Target, a YdhG-like domain-containing protein from Cognatishimia (possibly one domain of it): MHFEDPDIATVFNAYPPDVQEGLLRLRALVFEVAAETPEIGSLKEVLRWGQPSYVTPDKKAATTLRLGPHKAARFALFAHCQSRVIADYAARYPGWDRIDGNRAVLFERADEIEPFRLRSLIKDALTYHLV

Starting antibody Fv: VH: QVQLQQSGPGLVKPSQTLSLTCTVAGGSDDIEYLSFSWIRQPAGKGLEWIGRIYYSGITIYNPSLKSRVTISVDTSKNQFSLRLSSVTAEDTAVYYCAREDIGYEIPGGPSDVWGKGTTVTVSS VL: AIRMTQSPSSLSASVGDRVTITCQASQDIEDTLNWYQQKPGKAPKLLIYVASNLYTGVPSRFSGSGFGTDFTFTISSLQPEDIATYYCQQLGEYPWTFGQGTKLEIK

In silico complex, binder last:
Amino acid sequence: MHFEDPDIATVFNAYPPDVQEGLLRLRALVFEVAAETPEIGSLKEVLRWGQPSYVTPDKKAATTLRLGPHKAARFALFAHCQSRVIADYAARYPGWDRIDGNRAVLFERADEIEPFRLRSLIKDALTYHLV
Amino acid sequence: QVQLQQSGPGLVKPSQTLSLTCTVAGGSDDIEYLSFSWIRQPAGKGLEWIGRIYYSGITIYNPSLKSRVTISVDTSKNQFSLRLSSVTAEDTAVYYCAREDIGYEIPGGPSDVWGKGTTVTVSS
Amino acid sequence: AIRMTQSPSSLSASVGDRVTITCQASQDIEDTLNWYQQKPGKAPKLLIYVASNLYTGVPSRFSGSGFGTDFTFTISSLQPEDIATYYCQQLGEYPWTFGQGTKLEIK
């Protein structure tokens, strides 16, 4: 895994090893979907709230995704709570994942990350404003 | 209910090291989902963020102070410490510690619990 | 570092007035903005987080809005106990930075 900004690498290293493993897998999925989605322009990794966040500043296509720990679980993939991204995901895949309101998909372990479903969520978030 | 109790000397001589401590009291939240900041405020002026520490001991510093600052944690005592070396009169300020809840609703959390502040004067 | 510009630097208003304070960020920070109230001799207290959310126990006369670079803090009906200095803080990137503050006084 590669970080252009060493401050972001520092934040990932601050998490417990199991949380870090899960978040790095989610990070890899975000970059993979972005690479497959040229209409969003460049993906930029930034620290919002001191937390790894994924934005599309050139096209302003995305609603921001964030990665971090979560008190009700170990870690989560967050979308903006005022977006429909999490609600639409939960409706499409009812009962498959633990959901926190309109804002997060929750995980206890990295092996709970199902790439097919999560790639669809990530795609919806990254293209949110293009539709 | 979490409370932050600050301690440390209020008078420091120029060129010495300022050393402050913040103790977490109350509450029993999972501490690995907390981080803490040090923030300072010169008299009659605004707020300056100094740096942040996770309970793991990982730190992020304001670049303006990075060469002189060390923030550390003693998890056996639930204490966070600030050391600022080579102080001058420009370091005279009220120093606050503040908690952030990184695993709650807002990752990295707002600074929702603040200590009362420690007034530090740098003078001969 | 991201600069936060608060306006006005100070203001005076009567009890019952609607008060508006603004913050402008030097670059896009989305909604990574908090508002704090600081009374003389006291630590800041969190009022608004994520631009628009009221912190627990904060009266409903306080509100916030904005996204990107322009943010507004409003007191819908000023009360005597609202005399304080108000600060915005951005958390869009390190180092975290505060606005210069707005000193609010009652006429």

Binder residues are marked HC (heavy chain) or LC (light chain) and numbered sequentially along each chain; unmarked residues belong to the target. The light chain surrounds Arg48 and Trp49. HC CDR2 meets the helix carrying Asn13 and Ala14, HC CDR1 reaches Pro69 and Arg74, and HC CDR3 lies along Lys71 and Arg103. All binding effects are estimated from computed structures, and none has been tested experimentally.

## Variant 1

Changing HC isoleucine 58 to valine, LC aspartate 28 to glycine and LC glycine 92 to leucine is predicted to diminish binding sharply. Originally, HC Ile58 rests against Asn13 and Ala14, LC Asp28 grazes Arg48, and the LC Gly92 backbone hydrogen-bonds to that arginine. Leucine might crowd this bond, but the variant yields no reliable pose to check.

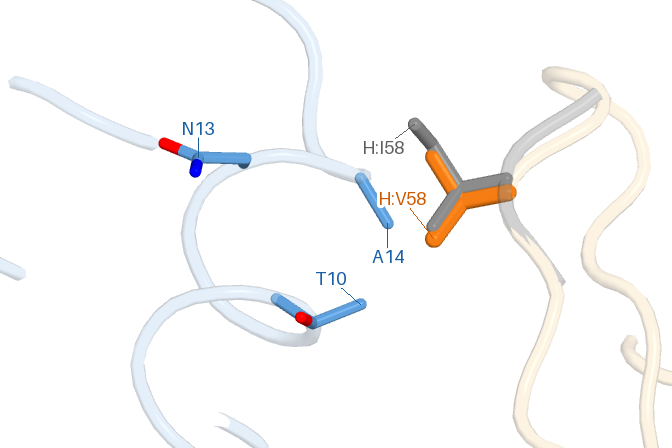
HC isoleucine 58 to valine near Thr10, Asn13 and Ala14, with the old side chain gray, the new one orange and target residues blue. These views use one predicted model apiece and draw its polar contacts as dashes; only those that persist from model to model count as bonds in the text.

## Variant 2

HC arginine 52 to threonine with HC glycine 103 to methionine is predicted to diminish binding greatly. HC Arg52 only brushes Trp49 and Gly50, while HC Gly103 bonds backbone to backbone with Lys71. Glycine may permit a loop shape that methionine resists, though the variant cannot be placed with confidence.

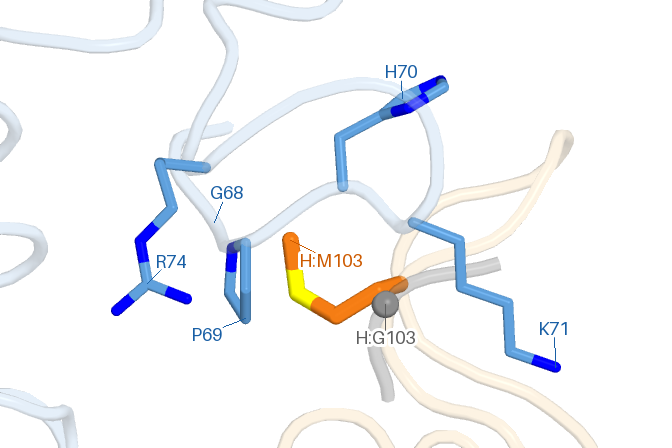
HC glycine 103 to methionine, overlaid on the earlier pose beside Pro69, His70 and Lys71.

## Variant 3

Together, HC serine 56 to asparagine, HC isoleucine 58 to threonine and HC glycine 108 to proline are predicted to boost binding. The longer HC Asn56 turns a marginal contact into a hydrogen bond with the Ala14 backbone. HC Thr58 keeps Ala14 and exchanges Asn13 for Thr10. HC Pro108 sets its ring against Trp49 and Gln51, where glycine offers little surface.

Elsewhere, HC Tyr104 gains His70 and HC Asp101 loses its Lys71 salt bridge. A closer fit along the helix may contribute, but no mutation is isolated. All three carry forward.

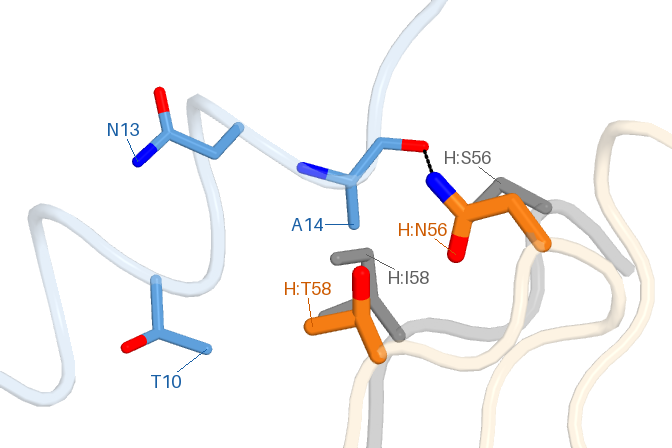
HC isoleucine 58 to threonine and HC serine 56 to asparagine beside Thr10, Asn13 and Ala14.

## Variant 4

HC tyrosine 104 to glutamate, LC leucine 33 to tyrosine and LC leucine 91 to isoleucine are predicted to diminish binding severely, leaving no dependable pose. In the best design so far, HC Tyr104 lies against His70 and Lys71, LC Leu33 skims Trp49, and LC Leu91 holds Trp49 through packing and a backbone hydrogen bond. Added bulk or altered branching could distort the tryptophan's surroundings.

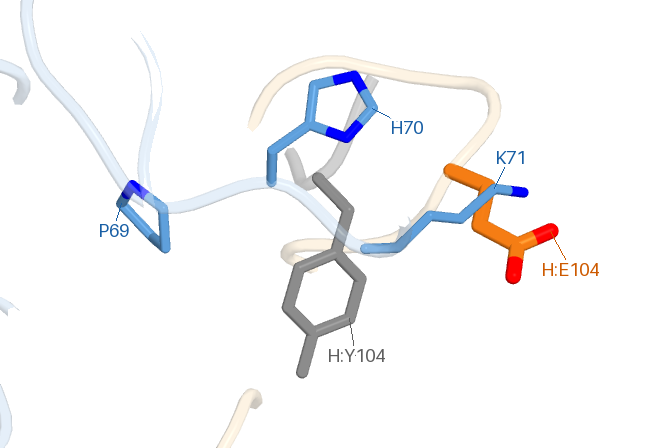
HC tyrosine 104 to glutamate, superimposed on the earlier pose with Pro69, His70 and Lys71.

## Variant 5

Mutating HC tyrosine 33 to serine, LC aspartate 31 to tryptophan and LC valine 50 to leucine is predicted to diminish binding steeply. HC Tyr33 contacts Pro69 and hydrogen-bonds to Arg74, LC Asp31 bonds to His80, and LC Val50 touches Trp49. Serine probably lacks the reach, and the larger light-chain residues may not fit, but no trustworthy pose separates these possibilities.

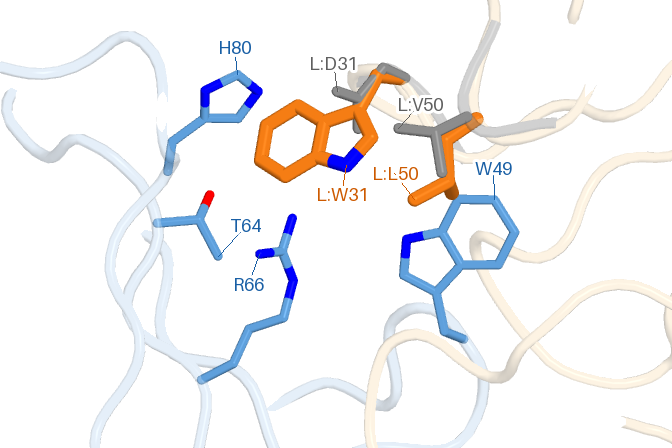
LC aspartate 31 to tryptophan and LC valine 50 to leucine, overlaid on the earlier pose near Trp49, Arg66 and His80.

## Variant 6

LC aspartate 28 to isoleucine, LC asparagine 34 to leucine and LC leucine 91 to valine are predicted to diminish binding. LC Leu34 and LC Val91 preserve the Trp49 contacts, but LC Ile28 loses the backbone hydrogen bond to Arg48. HC CDR3 also sheds packing against His70 and Lys71, while gaining a backbone bond to the latter. The losses apparently outweigh that gain.

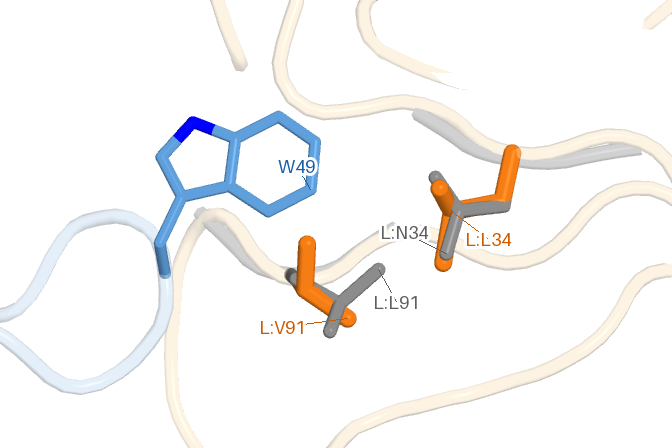
LC leucine 91 to valine and LC asparagine 34 to leucine around Trp49.

## Variant 7

Pairing HC tyrosine 33 to aspartate with LC aspartate 31 to glutamate is predicted to diminish binding greatly. No credible pose emerges. The first mutation removes the ring that meets Pro69, whereas the second merely lengthens the acid bonded to His80, making the lost tyrosine the likelier cause.

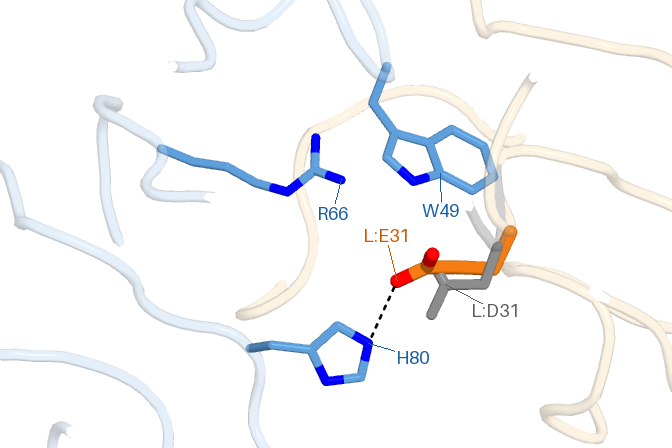
LC aspartate 31 to glutamate near Trp49, Arg66 and His80.

## Variant 8

HC isoleucine 102 to valine, HC proline 108 to isoleucine and LC aspartate 28 to leucine are predicted to diminish binding sharply. HC Val102 remains peripheral, HC Ile108 gives up the proline's close fit with Trp49 and Gln51, and LC Leu28 loses the backbone bond to Arg48. The salt bridge from HC Glu105 to Lys71 also disappears, suggesting a wider disturbance of the loop.

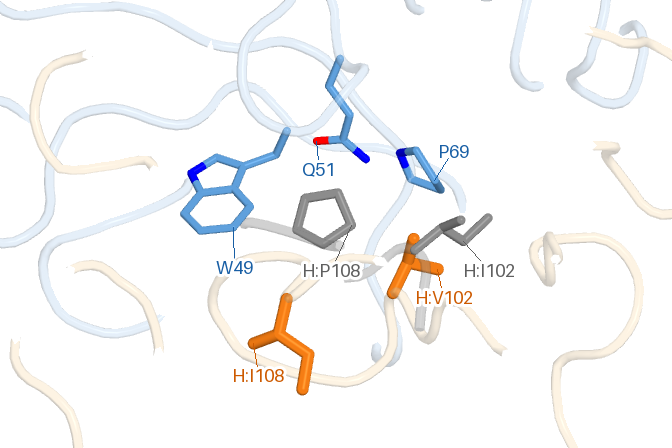
HC isoleucine 102 to valine and HC proline 108 to isoleucine with Trp49, Gln51 and Pro69.

## Variant 9

Combining HC tyrosine 33 to asparagine, HC threonine 59 to lysine and LC aspartate 28 to serine is predicted to diminish binding severely. HC Asn33 abandons Pro69 and Arg74 and only grazes Pro16, while HC Lys59 stays marginal at Thr10. LC Ser28 releases Arg48, and LC Asn34 loses its Trp49 packing. Both chains thus appear to loosen their hold.

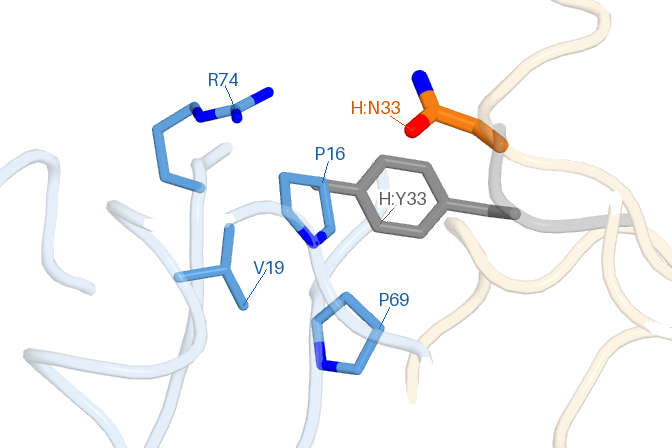
HC tyrosine 33 to asparagine among Pro16, Val19, Pro69 and Arg74.

## Variant 10

HC proline 110 to threonine with LC asparagine 53 to threonine is predicted to boost binding. Neither original residue contacts the target consistently, and afterward only HC Thr110 brushes Trp49. The benefit may be indirect, with proline's removal letting HC CDR3 resettle: HC Ile102 now meets Lys71, and the backbones of HC Gly103 and HC Tyr104 bond to Arg103. Both mutations carry forward, despite losing the HC Glu105 salt bridge and the LC Asp28 bond to Arg48.

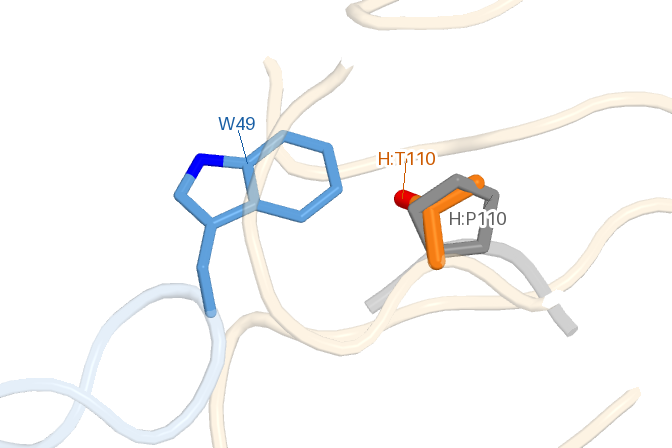
HC proline 110 to threonine beside Trp49.

## Variant 11

Changing HC arginine 52 to serine, HC glycine 103 to asparagine and LC tyrosine 94 to phenylalanine is predicted to diminish binding steeply. HC Ser52 loses only a faint Gly50 contact. HC Asn103 keeps the Arg103 bond and adds contacts with Pro69 and Phe78, while LC Phe94 retains Leu47 and trades Gly50 for Asp7. These contacts do not explain the drop.

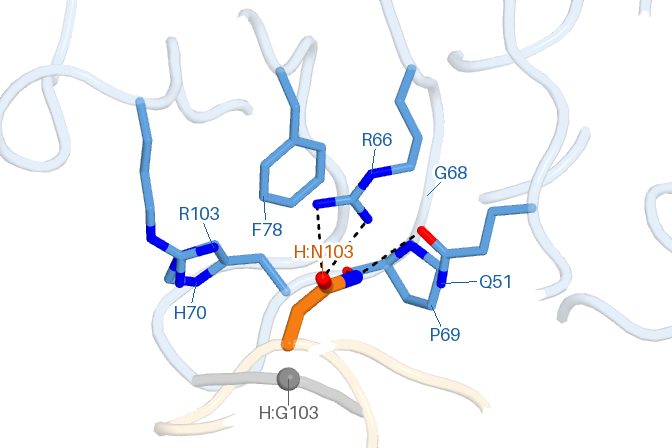
HC glycine 103 to asparagine near Pro69, Phe78 and Arg103.

## Variant 12

HC isoleucine 31 to leucine with HC proline 108 to glycine is predicted to leave binding about unchanged. HC position 31 stays off the interface, and HC Gly108 only skims Trp49 and Gln51. New HC CDR3 contacts with Gln51, Pro69 and Lys71 may offset the losses, which include the salt bridge from HC Glu32 to Arg74. The proline seems dispensable here, but the best design so far retains it, and neither mutation is kept.

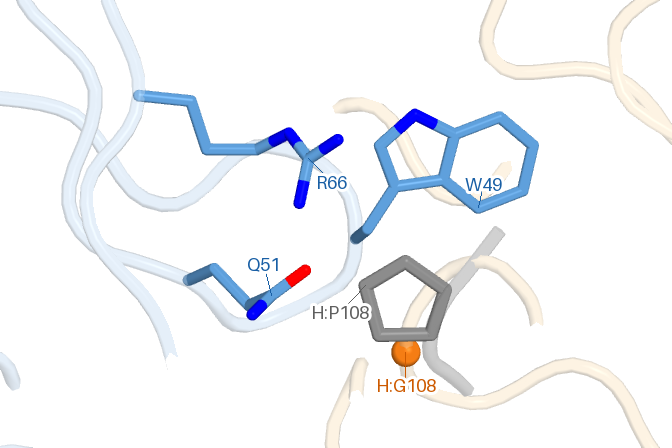
HC proline 108 to glycine beside Trp49, Gln51 and Arg66.

## Variant 13

Mutating HC aspartate 29 to isoleucine and HC glutamate 32 to tyrosine is predicted to boost binding. HC Ile29 drops a faint Lys71 contact. Where the glutamate touches Pro16 and pairs with Arg74, HC Tyr32 nestles among Pro16, Val19, Pro69 and Arg74 and hydrogen-bonds to the Ala73 and Arg74 backbones.

Nearby, HC Tyr55 gains Pro16, and HC Tyr33 gains Lys71 while losing its Arg74 bond. Covering this largely nonpolar patch plausibly outweighs the salt bridge, although the tyrosine is not tested alone. Both mutations are kept.

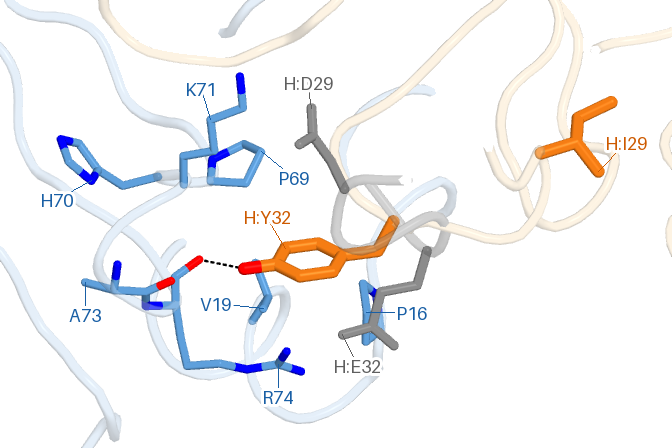
HC glutamate 32 to tyrosine and HC aspartate 29 to isoleucine with Pro16, Val19, Pro69, Ala73 and Arg74.

## Variant 14

HC tyrosine 104 to threonine with LC aspartate 31 to glutamate leaves predicted binding essentially level. LC Glu31 preserves the His80 hydrogen bond, while HC Thr104 loses the contacts with His70, Lys71 and Arg103. The tyrosine may matter less than its contacts suggest, unless the glutamate compensates. Neither mutation carries forward.

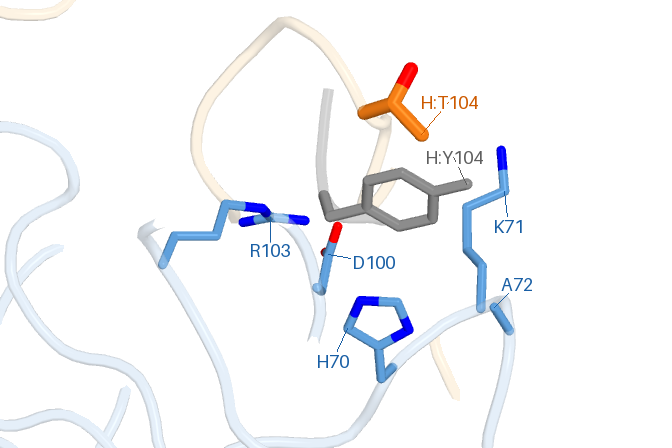
HC tyrosine 104 to threonine near His70, Lys71 and Arg103.

## The resulting design

Variant 13 is the best overall, with predicted binding far above the start. It carries HC Ile29, HC Tyr32, HC Asn56, HC Thr58, HC Pro108, HC Thr110 and LC Thr53.

Final sequence: VH: QVQLQQSGPGLVKPSQTLSLTCTVAGGSIDIYYLSFSWIRQPAGKGLEWIGRIYYNGTTIYNPSLKSRVTISVDTSKNQFSLRLSSVTAEDTAVYYCAREDIGYEIPPGTSDVWGKGTTVTVSS VL: AIRMTQSPSSLSASVGDRVTITCQASQDIEDTLNWYQQKPGKAPKLLIYVASTLYTGVPSRFSGSGFGTDFTFTISSLQPEDIATYYCQQLGEYPWTFGQGTKLEIK

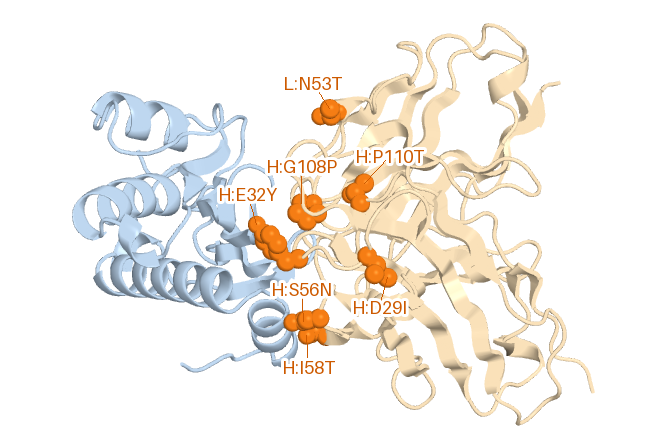
The final complex, with the target pale blue, the binder pale orange and mutated side chains as orange spheres.

## What the target favors

The predictions favor tyrosine at HC 32, offering a ring to the Pro16, Val19 and Pro69 patch and hydrogen bonds to the nearby backbone. They also favor keeping HC Tyr33, with compact polar residues at HC 56 and HC 58 along the helix. Around Arg48 and Trp49, the preferred models retain acidic LC Asp28 and LC Glu30, small polar LC Thr32 and LC Asn34, aliphatic LC Val50 and LC Leu91, and the backbone bond of LC Gly92.

There appears to be room for either acid at LC 31, tyrosine or threonine at HC 104, and proline or glycine at HC 108. The predictions argue against small polar replacements for HC Tyr33, extra bulk around Trp49, and replacing HC Gly103, HC Arg52 or LC Asp28, although each caution rests on mutations made in combination.